# A nanobody interface on a phosphopantetheine-binding protein

A helical surface that mixes small and branched hydrocarbon side chains with amides and charges poses a double problem: a binder must cover the nonpolar groups while compensating any polar group it takes out of water. The target here, a phosphopantetheine-binding protein from Pseudomonadota, presents such a surface. All structures and binding outcomes below are computed, and none is measured.

Target sequence: MSLNSEQIRAAVLAIVKRLAPEIDPAKIIADKPLRTQIDLDSMDWLNVLASIHEKLGIDIPETDYGKVQTLDSIVTYLAEKIPAAAQE

Starting nanobody (VHH): EVQLVESGGGLVQPGGSLRLSCAASGFTISDGYMSWVRQAPGKGLEWIGTIDTSGSTNYNPSLKSLVTISRDNSKNTLYLQMNSLRAEDTATYYCAAYVFHYEDDDAYFMNYWGQGTTVTVSS

Folding the sequences together gives this model.
Amino acid sequence: MSLNSEQIRAAVLAIVKRLAPEIDPAKIIADKPLRTQIDLDSMDWLNVLASIHEKLGIDIPETDYGKVQTLDSIVTYLAEKIPAAAQE
Amino acid sequence: EVQLVESGGGLVQPGGSLRLSCAASGFTISDGYMSWVRQAPGKGLEWIGTIDTSGSTNYNPSLKSLVTISRDNSKNTLYLQMNSLRAEDTATYYCAAYVFHYEDDDAYFMNYWGQGTTVTVSS
């Protein structure tokens, strides 16, 4: 895992912790769906995605929601999008 | 305050080589995801390449044989080496950084851009 992926992971976990302060980030299983592991309703999940846009500058379109269900898949997805700043 | 300042642009003959510099202040360049981007007159932005926090580089395939990105952490400076320059390489060259910030249990990224340095390839 590159250093960039660890930074992205830290940012995502910070977002989730702010929305569900009772979680222990160390107990999250990275390759299992996040929503089955933490008590987030559908509104809180949308707030996670909005916070990713705010904190990382990356919008995840609704057509890609199936690709970003686990911590690992979120990190991989976002890492692929970071170089795209030059594509605008 | 983060700043990126490009330098080293100018007039160069076709076939020549040029090294551009990007001096960074306000952050340590090994903490940033840094890129070179160019804009030819009347055209859009074209990504040249990126160096990540581990020092791994990735290049636009159409430019890969002509460019090399490196950095000198002791000088907090990013470099772009360009070889075999052609008239079509005439552009303003920009340094960009996507910088990780971690403070008070808040973690986020910010984009920063330099002002650019102009390269003209002409006989």

Numbering is sequential along each chain and follows no antibody scheme. Residues belong to the nanobody unless marked as the target's. Each variant is built on and compared with the baseline, the best design up to that point. The starting design cannot be placed reliably on the target.

## The CDR1 and CDR2 side

Asp31Ser, in CDR1, is predicted to strengthen binding and is carried forward. The nanobody now has a defined position, with Ser31 just brushing target Gln7. So slight a contact explains little, and removing the charge may matter more than anything serine adds.

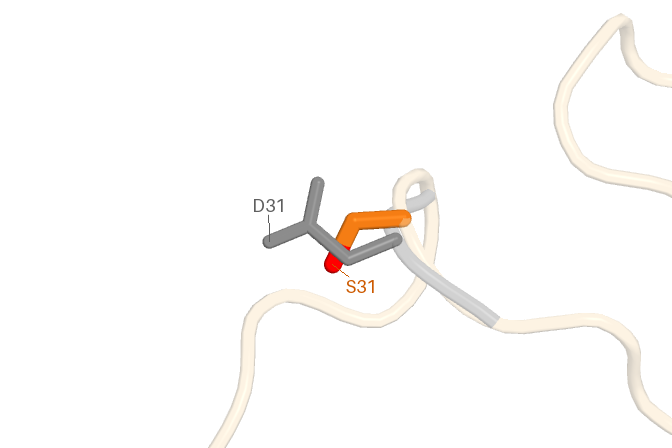
Asp31Ser, with no target residue near enough to draw; close-ups show old side chains in gray, new ones in orange and target residues in blue. The close-ups each come from a single predicted structure, whose polar contacts are dashed; the description keeps to bonds found in a majority of the models.

The combination of Thr50Phe, Ser56Gly and Asn58Thr in CDR2 with Met110Arg in CDR3 outperforms the baseline in silico, and all four are kept. Thr50 has no lasting contact, whereas Phe50 rests against target Pro83, a pairing that suits an aromatic ring. The other three positions make no persistent contact before or after. Elsewhere, Tyr98 gains packing with target Ala85 and Ala86, and Asn111 with target Ala86. The new ring is a plausible contributor, but its effect is not isolated.

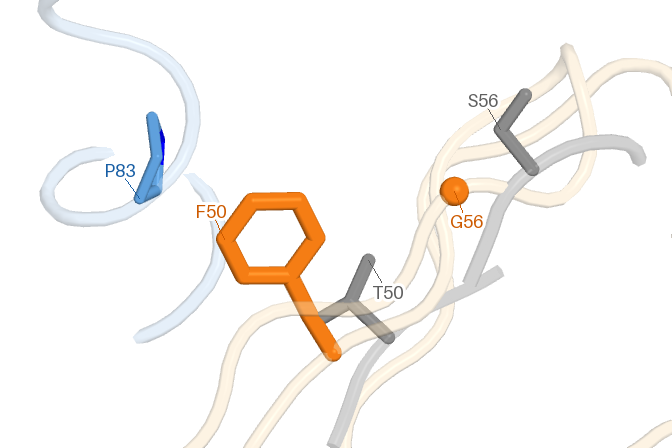
Thr50Phe and Ser56Gly, with target Pro83.

## CDR3 against the target helices

Predicted binding is much weaker with Phe109Arg. In the baseline, Phe109 lies against target Gln7, Ile8 and Leu56, and its backbone hydrogen-bonds to that of target Lys55. The variant has no reliable placement, probably because a charged guanidinium suits this largely nonpolar patch poorly.

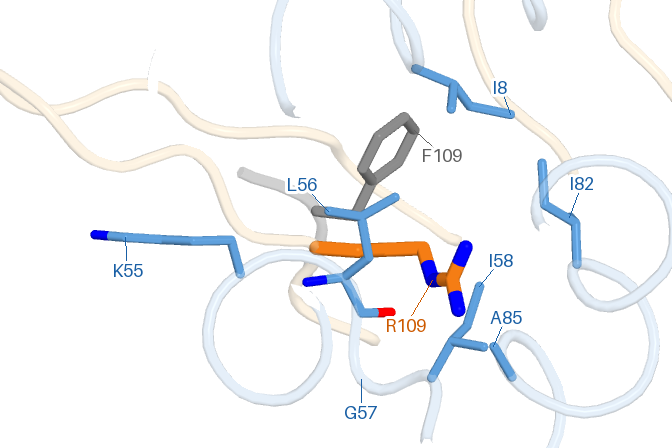
Phe109Arg overlaid on the baseline pose, with target residues including Ile8, Lys55 and Leu56.

Together, Tyr98Phe and Asp106Val are predicted to be very harmful. Tyr98 normally hydrogen-bonds to the backbone of target Leu56 and contacts target Ile82, Ala85 and Ala86, while Asp106 forms salt bridges with target Arg18 and Lys55. The substitutions remove both the hydroxyl and the carboxylate, and either loss could explain why the complex becomes uncertain.

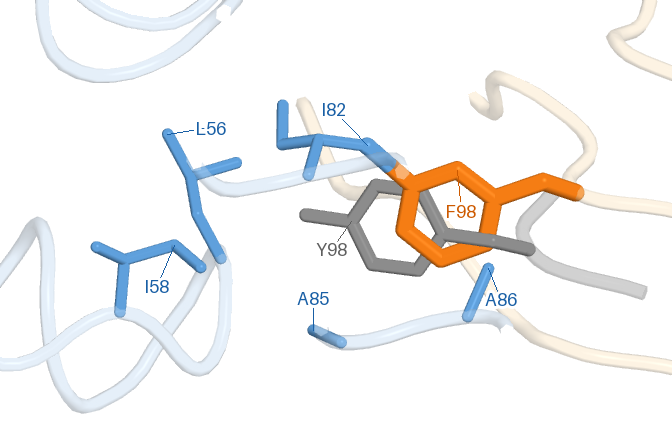
Tyr98Phe, with target Leu56, Ile58, Ile82, Ala85 and Ala86.

A variant carrying Phe50Met and Tyr98Ile greatly underperforms in silico, with no clear binding mode. It gives up the ring on target Pro83 and the tyrosine that links target Leu56 to the C-terminal helix. Hydrophobicity alone appears insufficient at one or both positions.

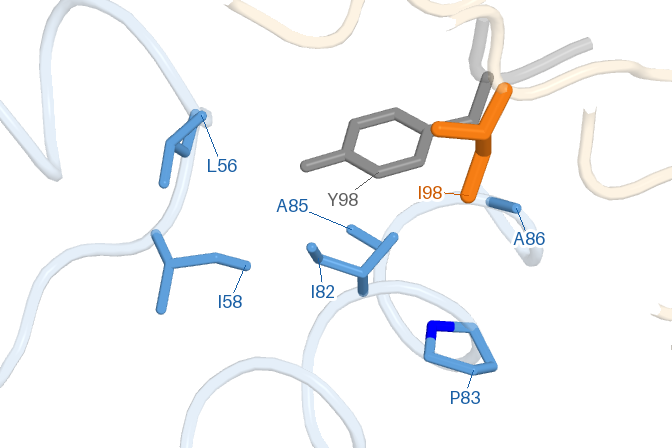
Tyr98Ile, among target residues including Leu56, Ile82 and Ala86.

## Along the target's N-terminal helix

Thr53Ile, in CDR2, is predicted to weaken binding sharply. Thr53 sits against target Leu3 and Asn4 and hydrogen-bonds to the latter. Isoleucine keeps the branched shape but replaces the hydroxyl with extra hydrocarbon, and the nanobody no longer docks convincingly. This suggests a need for a small hydrogen-bonding side chain.

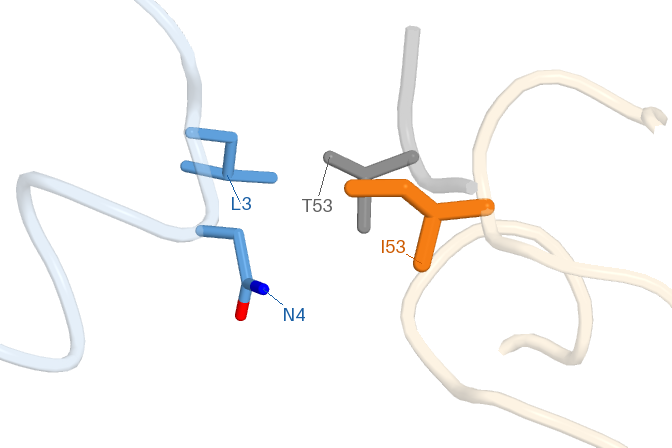
Thr53Ile, with target Leu3 and Asn4.

With Ser30Tyr, Thr53Ile, Tyr98Glu and Phe109Gly combined, predicted binding is far weaker and the placement unreliable. Ser30 only grazes target Leu3, but Glu98 brings charge to a nonpolar contact, and Gly109 lacks the ring that covers target Ile8 and Leu56. Because Thr53Ile is damaging alone, the cost of the others is unknown.

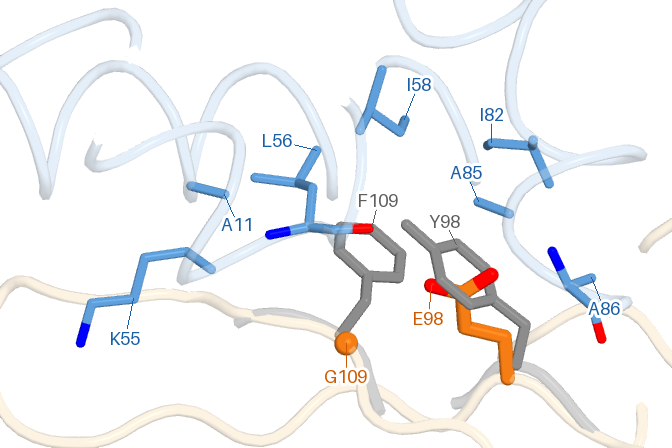
Tyr98Glu and Phe109Gly overlaid on the baseline pose, with target residues including Lys55, Leu56 and Ile82.

Phe100Leu, in CDR3, underperforms by a wide margin in silico. Phe100 lies against target Gln7, whereas the leucine variant yields no dependable complex. A flat ring may cover the glutamine better or help shape the loop, though this contact hardly explains so large an effect.

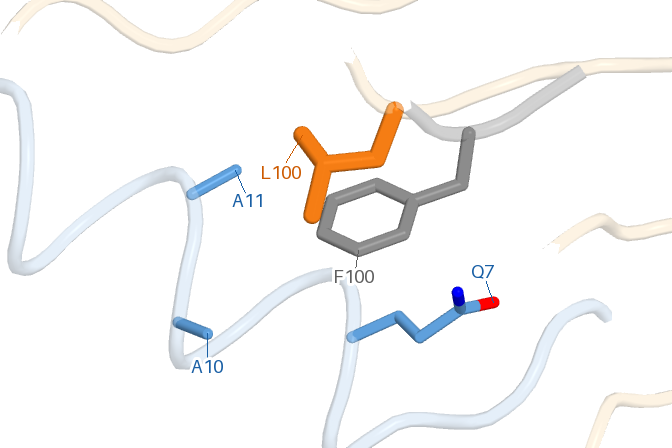
Phe100Leu, with target Gln7, Ala10 and Ala11.

The set Ser30His, Ser31Arg, Tyr33His and Ala107Leu is predicted to be strongly harmful. In the baseline, both serines skim target Leu3, and Ser31 also target Gln7. Tyr33 hydrogen-bonds to target Asn4 and touches target Ile82, while Ala107 meets target Ala11. Enlarging three small residues may crowd the interface, but the loss of a defined complex cannot be assigned to any one substitution.

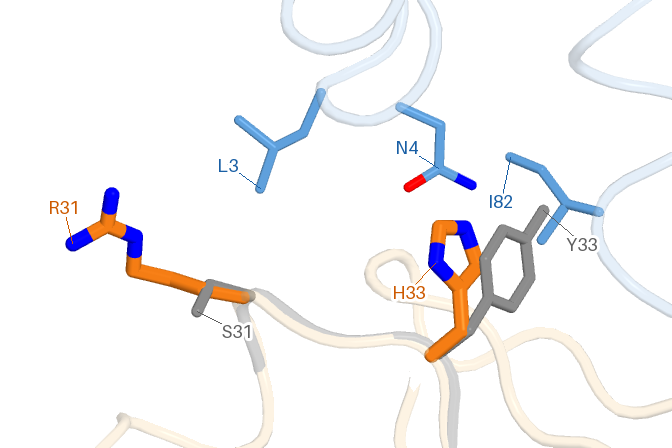
Tyr33His and Ser31Arg overlaid on the baseline pose, with target Leu3, Asn4 and Ile82.

## Around target Pro83 and Asn4

Tyr33Phe with Phe50Tyr makes predicted binding much stronger, and both enter the baseline. Position 33 loses its hydrogen bond and packing with target Asn4, keeps target Ile82, and gains target Pro83 and Ala86, a nonpolar cluster well suited to phenylalanine. Tyr50 stays on target Pro83, with no evident partner for its new hydroxyl.

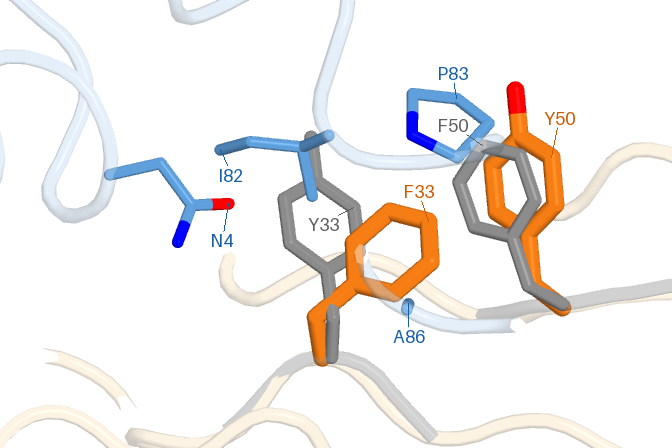
Tyr33Phe and Phe50Tyr, with target Asn4, Ile82, Pro83 and Ala86.

Tyr50Phe, a reversion, is predicted to weaken binding greatly and leaves the orientation unresolved. Both rings can contact target Pro83, so the contacts do not explain the difference. Phe50 supports a defined complex alongside Tyr33 but not alongside Phe33, which suggests that the two positions are coupled.

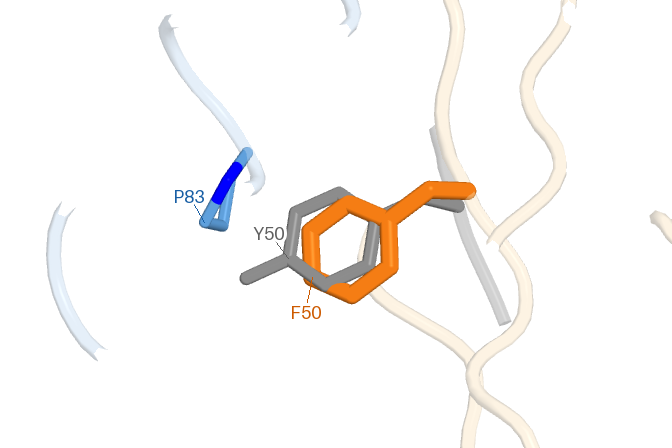
Tyr50Phe, with target Pro83.

Phe33Asn underperforms the baseline in silico. Asparagine restores a hydrogen bond to target Asn4 and still touches target Ile82, but no longer reaches target Pro83 or Ala86. Tyr98 also loses target Ala85, and Asn111 loses both its hydrogen bond to that residue's backbone and its packing with target Ala86. Nonpolar coverage seems worth more at position 33 than the polar contact.

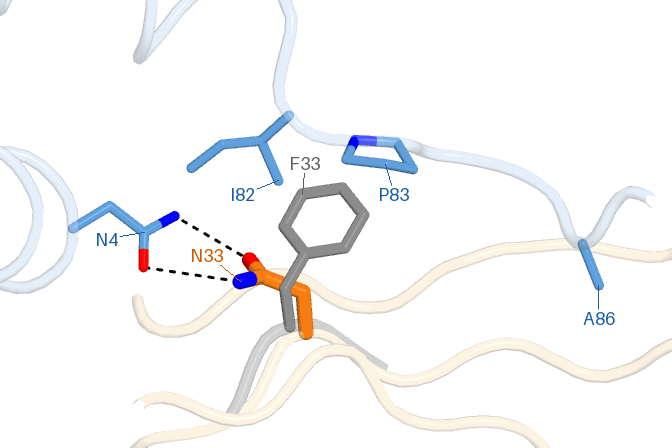
Phe33Asn, with target Asn4, Ile82, Pro83 and Ala86.

Predicted binding is far weaker with Thr53Leu. Leucine retains the packing against target Leu3 and Asn4 but lacks threonine's hydrogen bond to the asparagine. Taken with Thr53Ile, this points to the hydroxyl, perhaps with small size, as the useful feature.

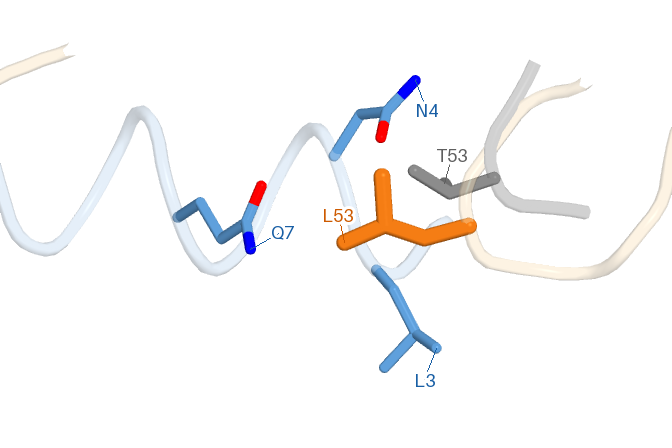
Thr53Leu, with target Leu3, Asn4 and Gln7.

Pairing Tyr50Phe with Val99Ile is predicted to be very harmful, and no trustworthy complex emerges. In the baseline, Tyr50 contacts target Pro83, while Val99 has no consistent target partner. Tyr50Phe alone behaves similarly, so little can be inferred about position 99.

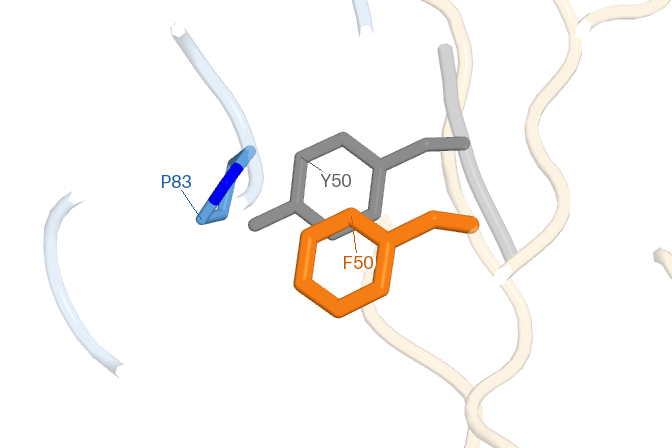
Tyr50Phe in the paired variant, with target Pro83.

## CDR3 and the rim of the site

Ala96Arg, at the base of CDR3, is predicted to be harmless but no real help, and the baseline keeps alanine. Ala96 scarcely reaches target Ala86. Arginine hydrogen-bonds to the backbones of target Ala86, Gln87 and Glu88 and lies along the glutamine. The cost of desolvating and ordering a long charged side chain may cancel these gains.

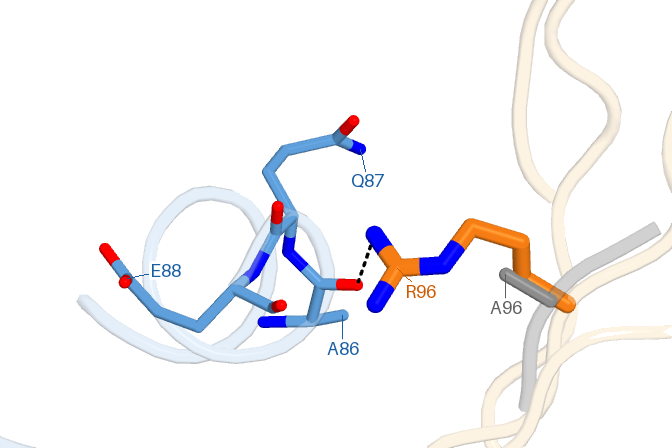
Ala96Arg, with target Ala86, Gln87 and Glu88.

In silico, Phe109Pro underperforms severely and has no settled placement. Proline removes the aromatic contact with target Gln7, Ile8 and Leu56. It also constrains the backbone and lacks an amide hydrogen, which may disrupt pairing with target Lys55. Loss of the aromatic ring is the feature shared with Phe109Arg.

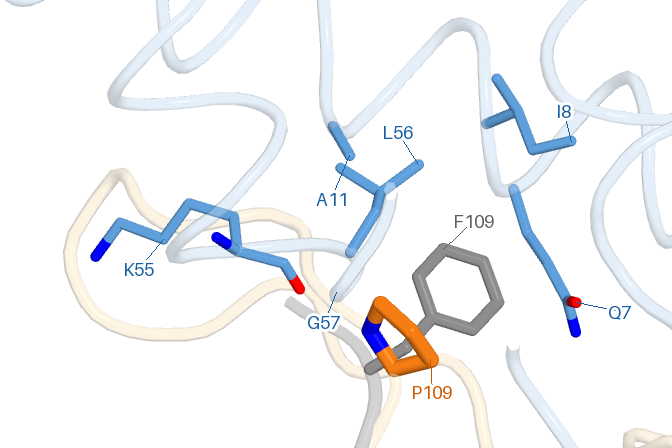
Phe109Pro overlaid on the baseline pose, with target residues including Gln7, Ile8, Lys55 and Leu56.

Ala107Phe and Asn111Ile together are predicted to weaken binding greatly, leaving the complex ill-defined. Phenylalanine may be too large for the space where Ala107 meets target Ala11. Isoleucine lacks the side-chain amide of Asn111, a residue that hydrogen-bonds to the backbone of target Ala85 and touches target Ala86. Either could be responsible.

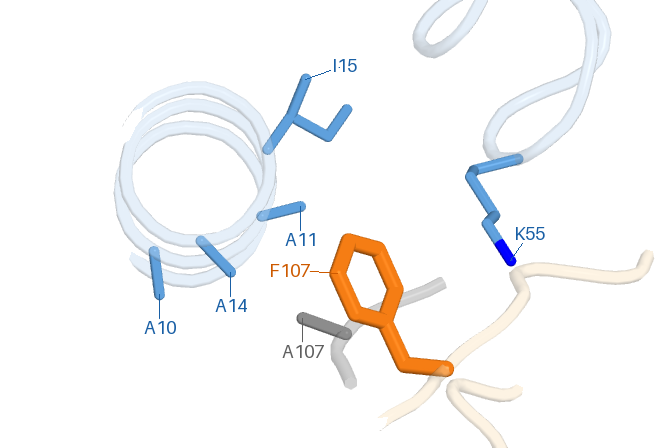
Ala107Phe, with target Ala10, Ala11, Ala14, Ile15 and Lys55.

Ser54Asp, in CDR2, is predicted to be helpful and is retained. Ser54 has no stable contact, whereas Asp54 reaches target Ser2. A carboxylate could remain hydrated at this polar edge, though no hydrogen bond or salt bridge appears to account for the gain.

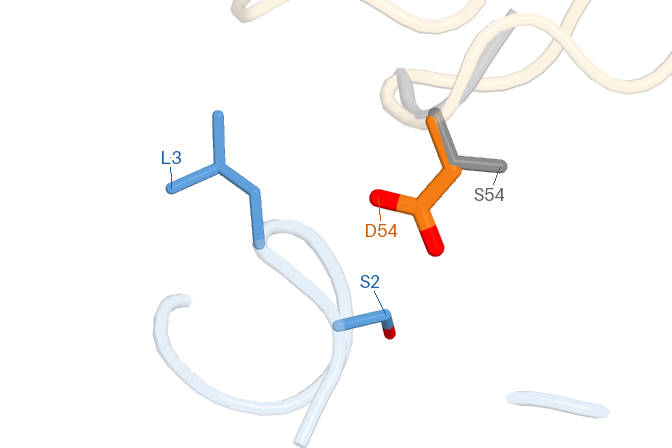
Ser54Asp, with target Ser2 and Leu3.

## The whole interface

The best design carries Asp31Ser, Tyr33Phe, Thr50Tyr, Ser54Asp, Ser56Gly, Asn58Thr and Met110Arg. It far outperforms the starting nanobody in silico, and its interface is predicted with confidence.

Final sequence: EVQLVESGGGLVQPGGSLRLSCAASGFTISSGFMSWVRQAPGKGLEWIGYIDTDGGTTYNPSLKSLVTISRDNSKNTLYLQMNSLRAEDTATYYCAAYVFHYEDDDAYFRNYWGQGTTVTVSS

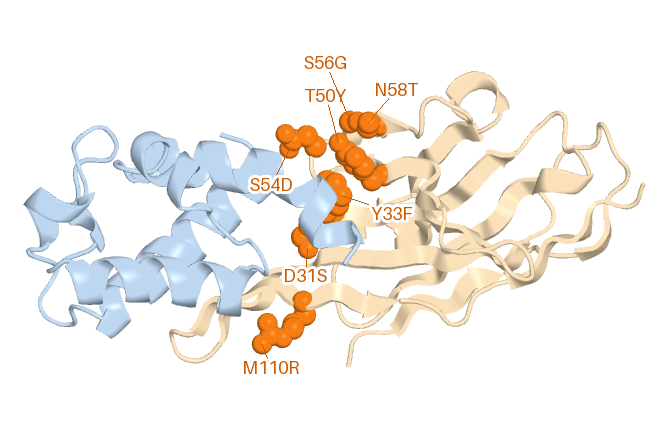
The final complex, with the target in pale blue, the nanobody in pale orange and side chains that differ from the start as orange spheres.

The predictions favor aromatic coverage of the target's nonpolar patches: Phe109 on target Ile8 and Leu56, Tyr98 between target Leu56 and the C-terminal helix, and Phe33 paired with Tyr50 around target Pro83. Phenylalanine is also preferred to leucine at position 100, beside target Gln7.

Around these rings, the favored design uses short polar side chains. Thr53 hydrogen-bonds to target Asn4, Ser31 meets target Gln7 through its own backbone, and Asp54 lies by target Ser2. It also retains the Asp106 salt bridges to target Arg18 and Lys55, the small Ala107 and the hydrogen-bonding Asn111, although none of these three is tested alone.

The predictions argue against replacing the interface rings with aliphatic or charged residues, putting proline at 109 or a larger hydrophobic residue at 53, and removing the Tyr50 hydroxyl when Phe33 is present. Extra hydrogen bonds from position 96 to the target's C-terminus bring no predicted advantage.